# Mutating a nanobody against CutA

The target is the divalent-cation tolerance protein CutA from Actinomycetes.

Target sequence: MTDSQPLLVFTATPDREAGMVLLKSAVASHLAASGQVVGPAGNVFWHLGELGTGEEWQVSLRTTSERYAELETHLLERHPWDNPEIMYVVVGGGSQACLEWLKRETRTSP

Starting nanobody, numbered sequentially along the chain: QVQLVESGGGSVQAGGSLRLSCAASGTTDSIKIMGWFRQAPGKEREGVAALDVVYGRTYYADSVKGRFTVSLDNAKNTVYLQMNSLKPEDTALYYCAAGLLLTRFSLYPEEYDYWGQGTQVTVSA

Here is the predicted structure of the unmutated complex.
């Protein structure tokens, strides 16, 4: 068995309430221990060869690599956009109590 | 298949108002977003306003914010564009469009699957 790694997972939503709906459902399902919605955020992107701009809300979720596949599926099923961005970074470290709490809140229940 | 028919275009003096309508028919249950676009002579088609019919969100180009309002009558499958405080630079052929996907690109015409024929709006000084 591989050790579970702490992850920060990111997506974006068209408004704050959409982000909160995703967070609440993920945390209630124990697929994430917590998360934040931050915005409004200006974004810049390439779309079909053109440089575009927009406004969206950033959504972060704290989870573990053990739960990531289920979390990703959960987010894709509920996301207000078709084919949203979902990416993660591995957390290189943290306080022991925080990391223990993260594992506890994202464990699968018997 | 979806068919879109615009109406309500016309001529008006600057400062006036017009309301455009777009009636949708066919397989309308598949529509996730309705948009209004416009094209002035010699310019590219640009997004004006859009309405997410699944979640109810509205989007506006900066040039029309506070002056234009998009709304939907679900019972009639009709989307409206209320255009207030009209300016000569609003003169254009206005198109209704329908999209089958919701993305961050709601004001980009390439993301829309069905288009109406357009209705002319002319605003005189």
């Amino acid at each position: 068995m591989t050790d579970s790694q702490p992850l920060l997972v990111f997506t974006a939503t068209p408004d704050r309430e959409a982000g909160m709906v995703l967070l609440k459902s993920a945390v209630a399902s124990h697929l994430a221990a917590s998360g934040q919605v931050v915005g409004p955020a200006g974004n810049v992107f390439w779309h079909l060869g053109e440089l575009g701009t927009g406004e969206e809300w950033q959504v972060s979720l704290r989870t573990t690599s053990e739960r990531y596949a289920e979390l990703e599926t959960h987010l894709l099923e509920r996301h207000p956009w078709d084919n949203p961005e979902i990416m993660y970074v591995v957390v290189g470290g943290g306080s022991q109590a925080c990391l223990e709490w993260l594992k506890r809140e994202t464990r699968t229940s018997p | 298949q979806v068919q879109l028919v615009e109406s309500g275009g016309g001529s008006v003096q600057a400062g006036g108002s017009l309301r455009l309508s777009c009636a949708a028919s066919g397989t309308t249950d598949s529509i996730k977003i309705m948009g209004w676009f416009r094209q002035a002579p010699g310019k590219e088609r640009e997004g004006v306003a859009a309405l997410d019919v699944v979640y109810g969100r509205t989007y506006y180009a900066d040039s029309v914010k506070g002056r234009f309002t998009v709304s939907l009558d679900n019972a009639k499958n009709t989307v409206y564009l209320q255009m207030n405080s009209l300016k000569p630079e609003d003169t254009a052929l206005y198109y209704c469009a329908a999209g089958l996907l919701l993305t961050r690109f709601s004001l980009y015409p390439e993301e829309y699957d069905y288009w109406g024929q357009g209705t002319q709006v002319t605003v005189s000084a």

Every structure and binding outcome here comes from prediction, and none has been measured.

## CDR3 and CDR2 on the target surface

The first step mutates two nanobody residues in CDR3, leucine 100 to glycine and phenylalanine 105 to tyrosine. Neither has contacts to report, because the model cannot reliably place the starting design. The predicted effect is positive, and the variant becomes the parent sequence. Tyr105 lies against the target's Phe45 and His47, while Gly100 only grazes target Asp82. The aromatic contact may anchor the loop, or glycine may let it bend into place.

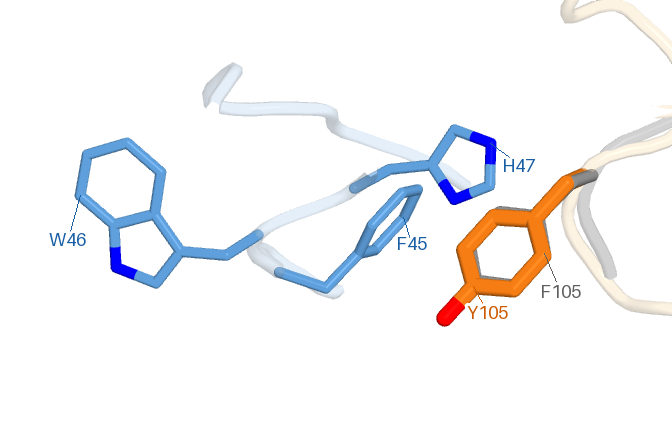
Phenylalanine 105 to tyrosine near target Phe45, Trp46 and His47, with the old side chain gray, the new one orange and target residues blue. Dashes in these pictures mark polar contacts in a single prediction; the text follows the consensus of the predictions, so the two can differ.

Next comes arginine 57 to tyrosine in CDR2. The arginine rests on the target's Pro14 and Asp15, forming a salt bridge with the latter. The variant scores about level with the parent sequence and is set aside. The ring extends the contact to target Ala18 and Pro80. Nanobody Tyr59 gains a hydrogen bond to target Trp81, and nanobody Lys65 a salt bridge to target Glu55. These gains may simply offset the lost Asp15 pairing and nanobody Arg104's departure from target Phe45.

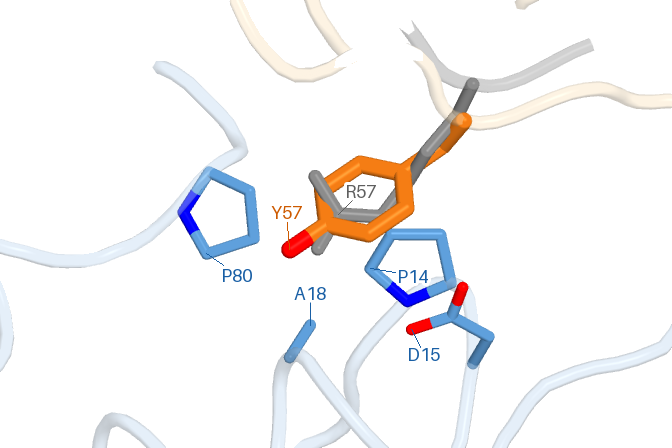
Arginine 57 to tyrosine, with target Pro14, Asp15, Ala18 and Pro80.

The third step combines arginine 57 to tyrosine with proline 109 to histidine and glutamate 110 to serine. Arg57 has the contacts just described, Pro109 has no consistent partner, and Glu110 leans on target Leu48. There is a predicted gain, and all three mutations are carried forward. The previous step's contact changes recur, His109 brushes target Glu50, and Ser110 hydrogen-bonds to target His47. Since Tyr57 alone was neutral, the CDR3 pair probably matters, perhaps by removing a negative charge near Glu50.

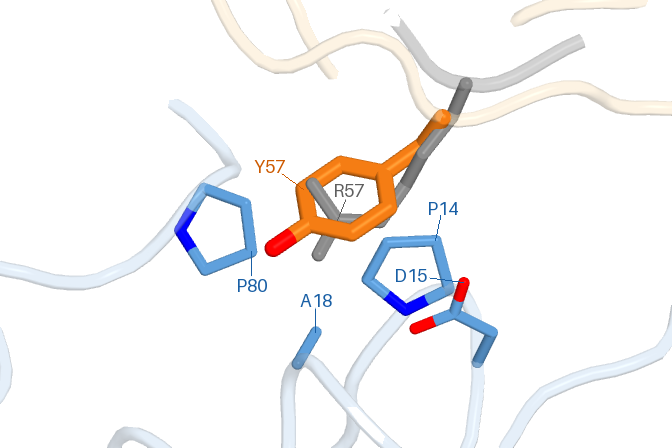
Arginine 57 to tyrosine, surrounded by target Pro14, Asp15, Ala18 and Pro80.

## Around target Phe45 and Glu50

The following mutation is tyrosine 108 to alanine in CDR3. The tyrosine covers the target's Phe45, Glu50 and Gly52 and hydrogen-bonds to the backbone of its Thr53. The predicted gain is large, making this the parent sequence. Ala108 touches the target only lightly, but nanobody His109 now settles against Glu50 with a backbone hydrogen bond. Nanobody Ser110 trades its bond to target His47 for contact with Leu48. The bulky ring seems to have kept its neighbors from seating, despite its own good contacts.

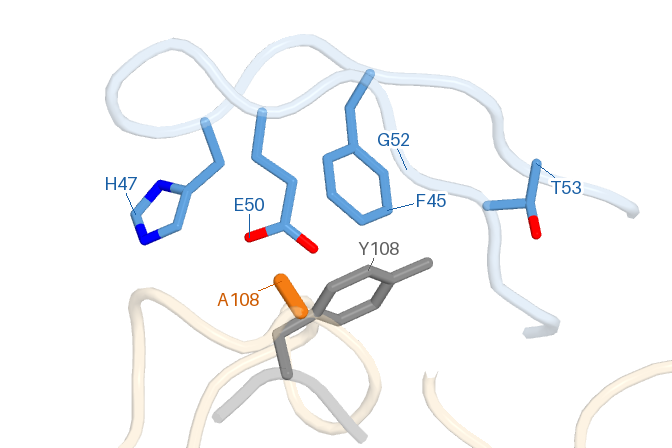
Tyrosine 108 to alanine, with target Phe45, His47, Glu50, Gly52 and Thr53.

Three CDR3 mutations follow: leucine 101 to isoleucine, leucine 107 to alanine and alanine 108 to tyrosine. Leu101 rests on target Asp82, Leu107 skims target Glu50 and Thr53, and Ala108 skims target Phe45, His47 and Glu50. By the model, this variant is far less likely to bind. No dependable binding arrangement emerges. Restored bulk at 108 is a plausible cause, although the other mutations may contribute.

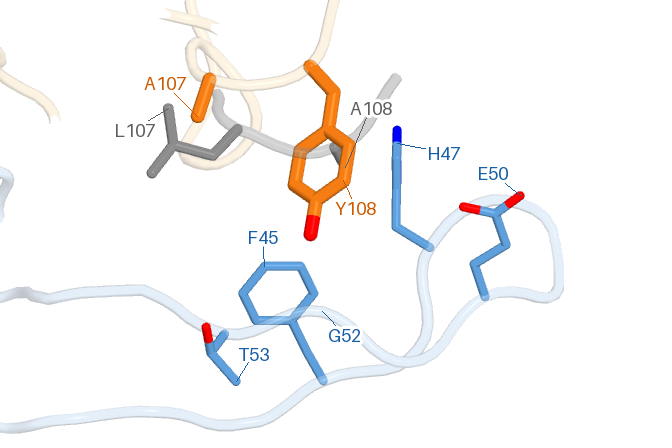
Alanine 108 to tyrosine and leucine 107 to alanine, near target Phe45, His47, Glu50, Gly52 and Thr53.

## Around target Pro80, Trp81 and Asp82

This step changes tyrosine 57 to isoleucine, leucine 101 to isoleucine and arginine 104 to aspartate. Tyr57 covers the target's Pro14 patch, and Leu101 meets target Asp82. Arg104, in CDR3, lies along target Trp81 and forms salt bridges with target Glu56 and Glu85. The predicted effect is strongly negative, and the nanobody's position becomes uncertain. An aspartate facing those glutamates should be repelled, but its share of the loss is not isolated.

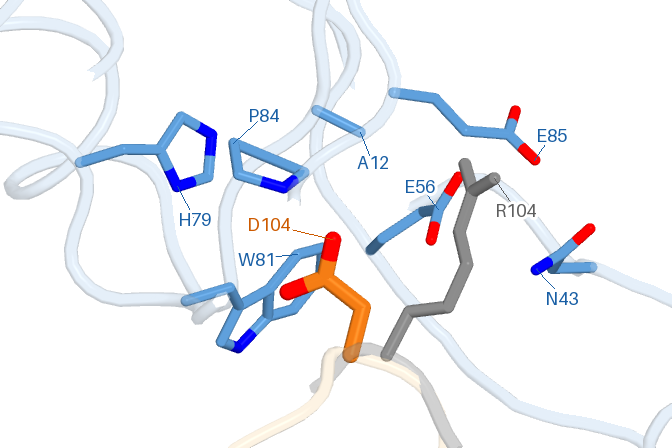
Arginine 104 to aspartate, overlaid on the parent's pose, with target residues including Glu56, Trp81 and Glu85.

Threonine 103 to asparagine alters a CDR3 residue in only glancing contact with target Trp81 and Asp82. The result scores far below the parent sequence. Asn103 makes the same faint contacts, while nanobody Ser110 loses a hydrogen bond it had formed with target Glu50. The local contacts do not explain so large a drop.

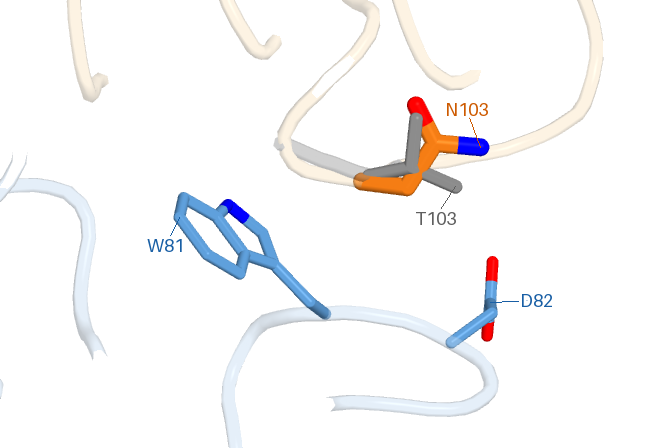
Threonine 103 to asparagine beside target Trp81 and Asp82.

In CDR2, tyrosine 59 to arginine replaces a ring that sits against target Pro14 and hydrogen-bonds to target Trp81. The change is computed to be highly unfavorable. Arg59 bonds instead to the backbone of target Glu55. Nanobody Lys32 loses its salt bridge to target Asp82, and nanobody Arg104 loses packing with target Glu85. Removing the ring from Pro14 may shift the whole interface.

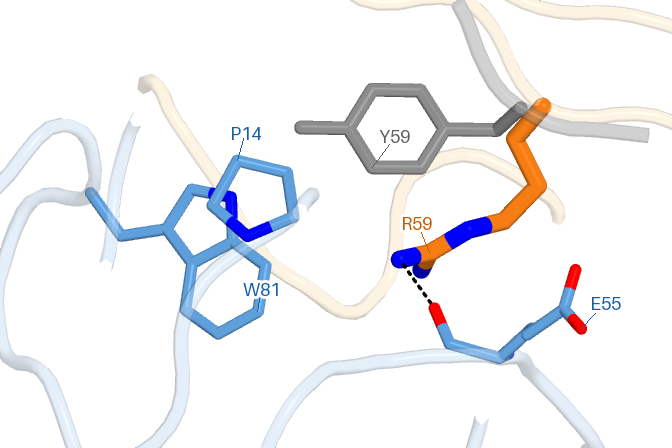
Tyrosine 59 to arginine, with target Pro14, Glu55 and Trp81.

The next step pairs lysine 32 to proline in CDR1 with tyrosine 55 to phenylalanine in CDR2. Lys32 has that salt bridge to target Asp82, and Tyr55 lies on target Pro80. A large predicted loss follows. Phe55 keeps the Pro80 contact, but Pro32 has no lasting partner, and nanobody Leu102 comes away from target Trp81. The missing charge or proline's rigid backbone could be responsible, though the lost hydroxyl at 55 cannot be excluded.

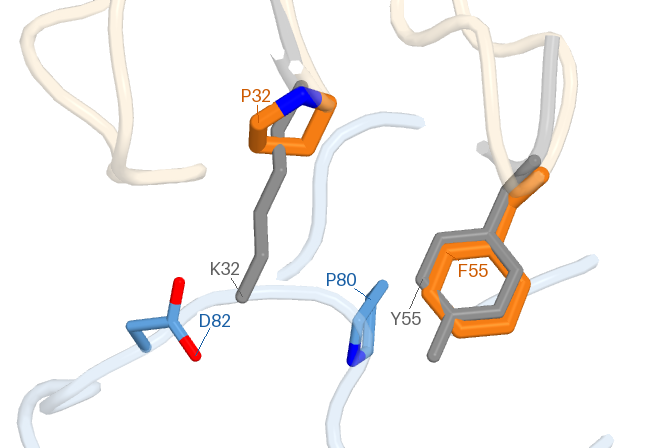
Tyrosine 55 to phenylalanine and lysine 32 to proline, near target Pro80 and Asp82.

## Across the CDR2 and CDR3 contacts

Tyrosine 55 to methionine is now tried with leucine 101 to lysine and serine 110 to aspartate. Tyr55 meets target Pro80 and Leu101 target Asp82, while Ser110 touches target Leu48 and hydrogen-bonds to target Glu50 through both backbone and side chain. The variant scores well below the parent sequence. Met55 makes no stable contact, and Lys101 hardly reaches Asp82. Asp110 keeps Leu48, but both it and nanobody His109 let go of Glu50. Repulsion between the acids is a likely contributor.

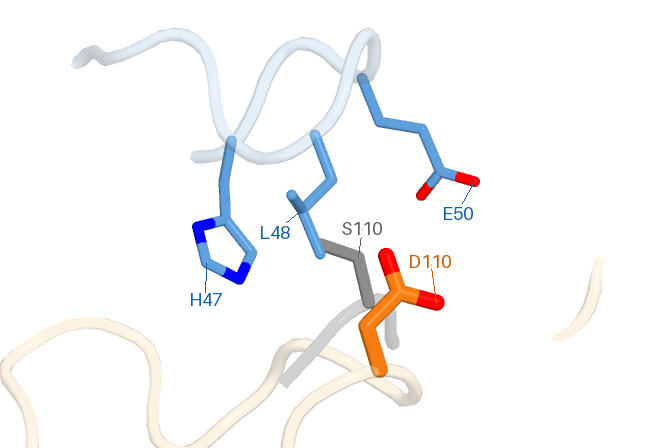
Serine 110 to aspartate, with target His47, Leu48 and Glu50.

Within CDR3, the next mutations are leucine 101 to phenylalanine, leucine 102 to valine and tyrosine 105 to threonine. Leu101 contacts target Asp82, Leu102 rests on target Trp81 while its backbone bonds to Asp82, and Tyr105 covers target Phe45 and His47. The predicted effect is sharply negative. Phe101 and Thr105 keep the same partners. Val102 retains the backbone bonds but loses Trp81, and nanobody His109 leaves target Glu50. The shorter side chains may fit these aromatic surfaces less snugly.

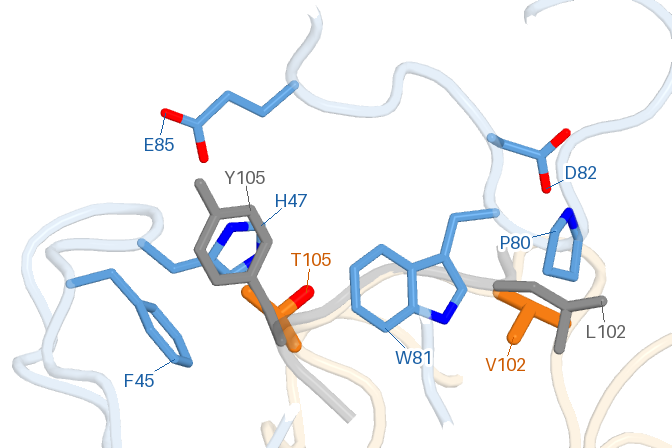
Leucine 102 to valine and tyrosine 105 to threonine, with target residues including Phe45, His47, Trp81 and Asp82.

Another step makes tyrosine 57 to tryptophan, tyrosine 59 to methionine and alanine 108 to valine. Both tyrosines contact target Pro14, Tyr59 also bonds to target Trp81, and Ala108 sits lightly by target Phe45. The model rates this design less likely to bind. Trp57 keeps its patch and adds a hydrogen bond to target Asp15, and Val108 presses against target Phe45 and Glu50. Met59, however, abandons Pro14 and Trp81, and nanobody Glu111 loses packing with target His47. The missing ring at 59 or crowding at 108 may outweigh the new contacts.

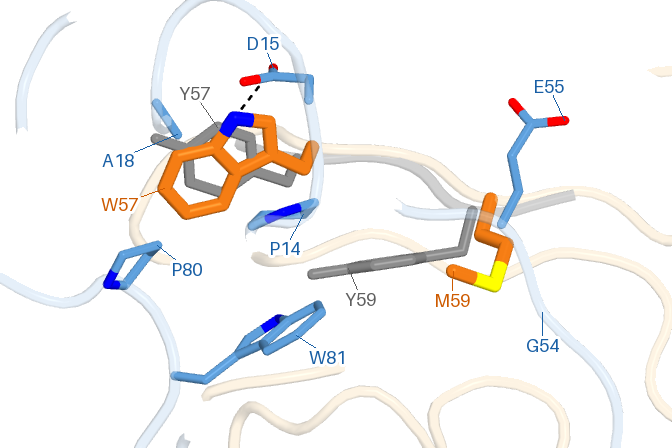
Tyrosine 57 to tryptophan and tyrosine 59 to methionine, with target residues including Pro14, Asp15, Glu55 and Trp81.

Tyrosine 57 to phenylalanine is then paired with threonine 103 to lysine. Tyr57 spans target Pro14, Asp15, Ala18 and Pro80, while Thr103 grazes target Trp81 and Asp82. The combination is computed to be very unfavorable. With no trustworthy complex to inspect, the lost hydroxyl cannot be told apart from a disturbance of CDR3.

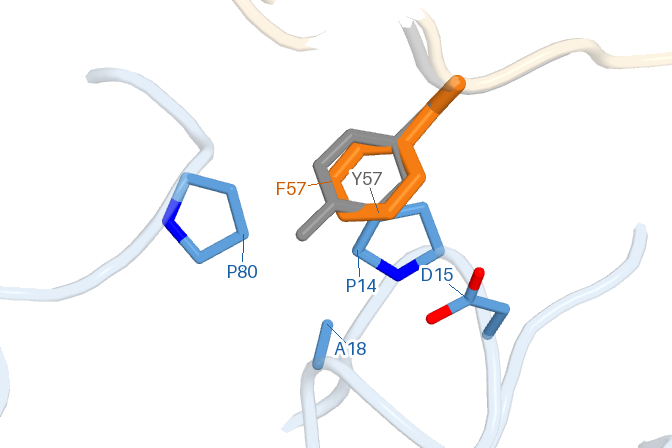
Tyrosine 57 to phenylalanine, overlaid on the parent's pose, with target Pro14, Asp15, Ala18 and Pro80.

The next variant carries tyrosine 59 to phenylalanine, threonine 103 to proline and arginine 104 to lysine. Tyr59 engages target Pro14 and Trp81, Thr103 brushes Trp81 and target Asp82, and Arg104 bridges target Glu56 and Glu85. The predicted loss is large, and the model finds no settled placement. Proline may distort the loop, or lysine may lack the broad charged tip that lets arginine reach both glutamates.

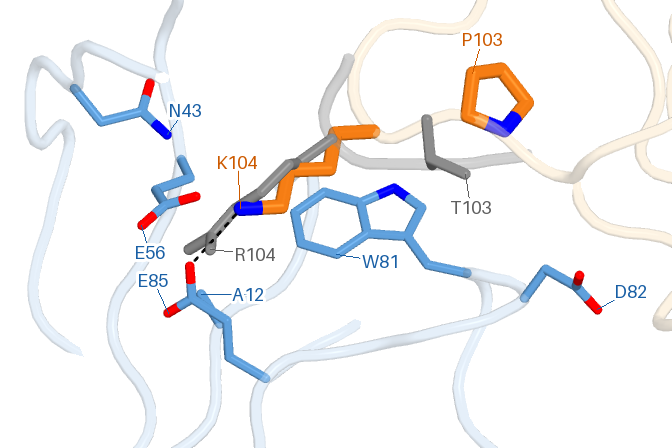
Arginine 104 to lysine and threonine 103 to proline, with target residues including Glu56, Trp81, Asp82 and Glu85.

This step introduces leucine 101 to arginine, threonine 103 to asparagine and glutamate 111 to asparagine, all in CDR3. Leu101 rests on target Asp82, Thr103 skims Asp82 and target Trp81, and Glu111 lies against target His47 with a hydrogen bond. The variant scores above the parent sequence and replaces it. Arg101 and Asn103 make only faint contacts. Asn111 stays against His47, and nanobody Ser110 gains a bond to that histidine and closer contact with target Glu50. A more positive loop may suit this acidic surface. Asn103 was strongly unfavorable alone, so its effect apparently depends on its companions.

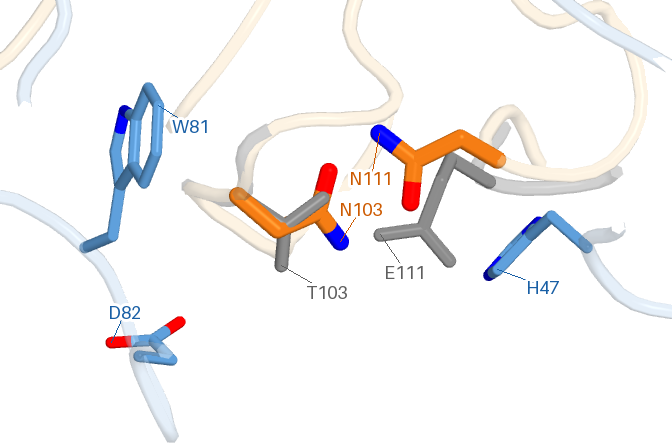
Glutamate 111 to asparagine and threonine 103 to asparagine, with target His47, Trp81 and Asp82.

Tyrosine 59 to phenylalanine is now tested alone, at the residue that touches target Pro14 and bonds to target Trp81. The predicted effect is neutral, so the parent sequence keeps its tyrosine. Phe59 loses the hydrogen bond but stays on Pro14. Together with the arginine and methionine variants, this suggests that the ring matters more than the hydroxyl.

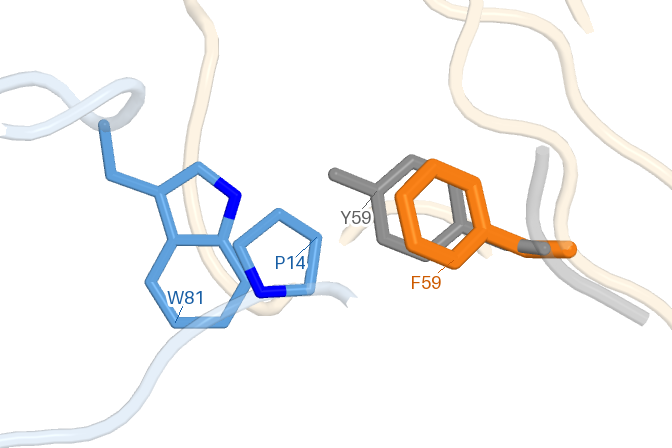
Tyrosine 59 to phenylalanine beside target Pro14 and Trp81.

Tyrosine 57 to tryptophan is next combined with tyrosine 105 to arginine. Tyr57 covers the target's Pro14 patch, and Tyr105 its Phe45 and His47. The design is much less likely to bind, by the model, and cannot be positioned with confidence. Trp57 was accommodated in an earlier complex, which casts suspicion on the charged side chain at 105 without isolating it.

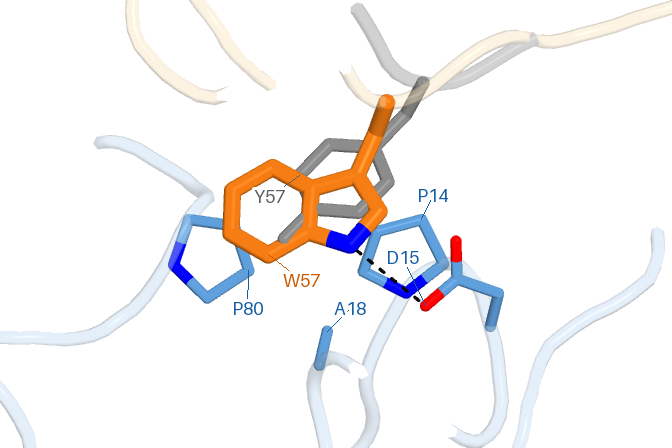
Tyrosine 57 to tryptophan, with target Pro14, Asp15, Ala18 and Pro80.

## The interface as a whole

The best design is the parent sequence that acquired Arg101, Asn103 and Asn111. It also carries Tyr57, Gly100, Tyr105, Ala108, His109 and Ser110, scores far above the starting nanobody, and has a confidently predicted interface.

Final sequence: QVQLVESGGGSVQAGGSLRLSCAASGTTDSIKIMGWFRQAPGKEREGVAALDVVYGYTYYADSVKGRFTVSLDNAKNTVYLQMNSLKPEDTALYYCAAGGRLNRYSLAHSNYDYWGQGTQVTVSA

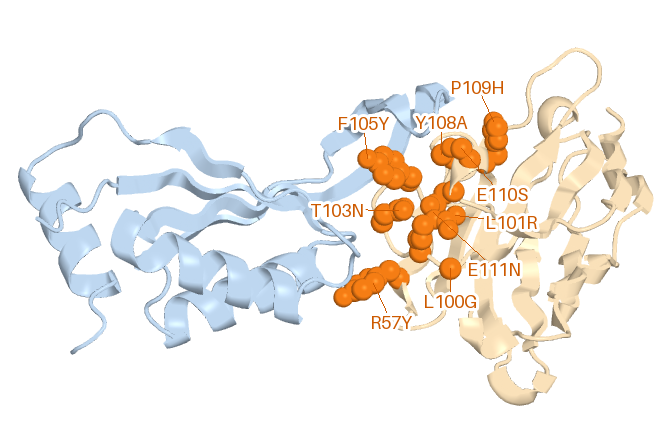
The whole final complex, with the target pale blue, the nanobody pale orange and side chains that differ from the start as orange spheres.

In CDR2, the predictions favor rings at 55, 57 and 59 over the target's Pro14 and Pro80, with the hydroxyl at 59 apparently optional. Framework Lys65 pairs with target Glu55, although framework Asp62 places a like charge nearby.

In CDR3, they favor Leu102 against target Trp81 with its backbone bonded to Asp82, Arg104 between target Glu56 and Glu85, and Tyr105 on target Phe45 and His47. The clearest single-mutation gain comes from a small residue at 108. It appears to let His109 and a small, neutral hydrogen-bonding residue at 110 settle onto target Glu50, with Asn111 alongside His47.

The predictions argue against bulk at 108, losing the ring at 59 and changing 103 casually. Acids at 104 or 110, proline at 32 and nonaromatic residues at 105 also appear in variants with large predicted losses, though only alongside other mutations.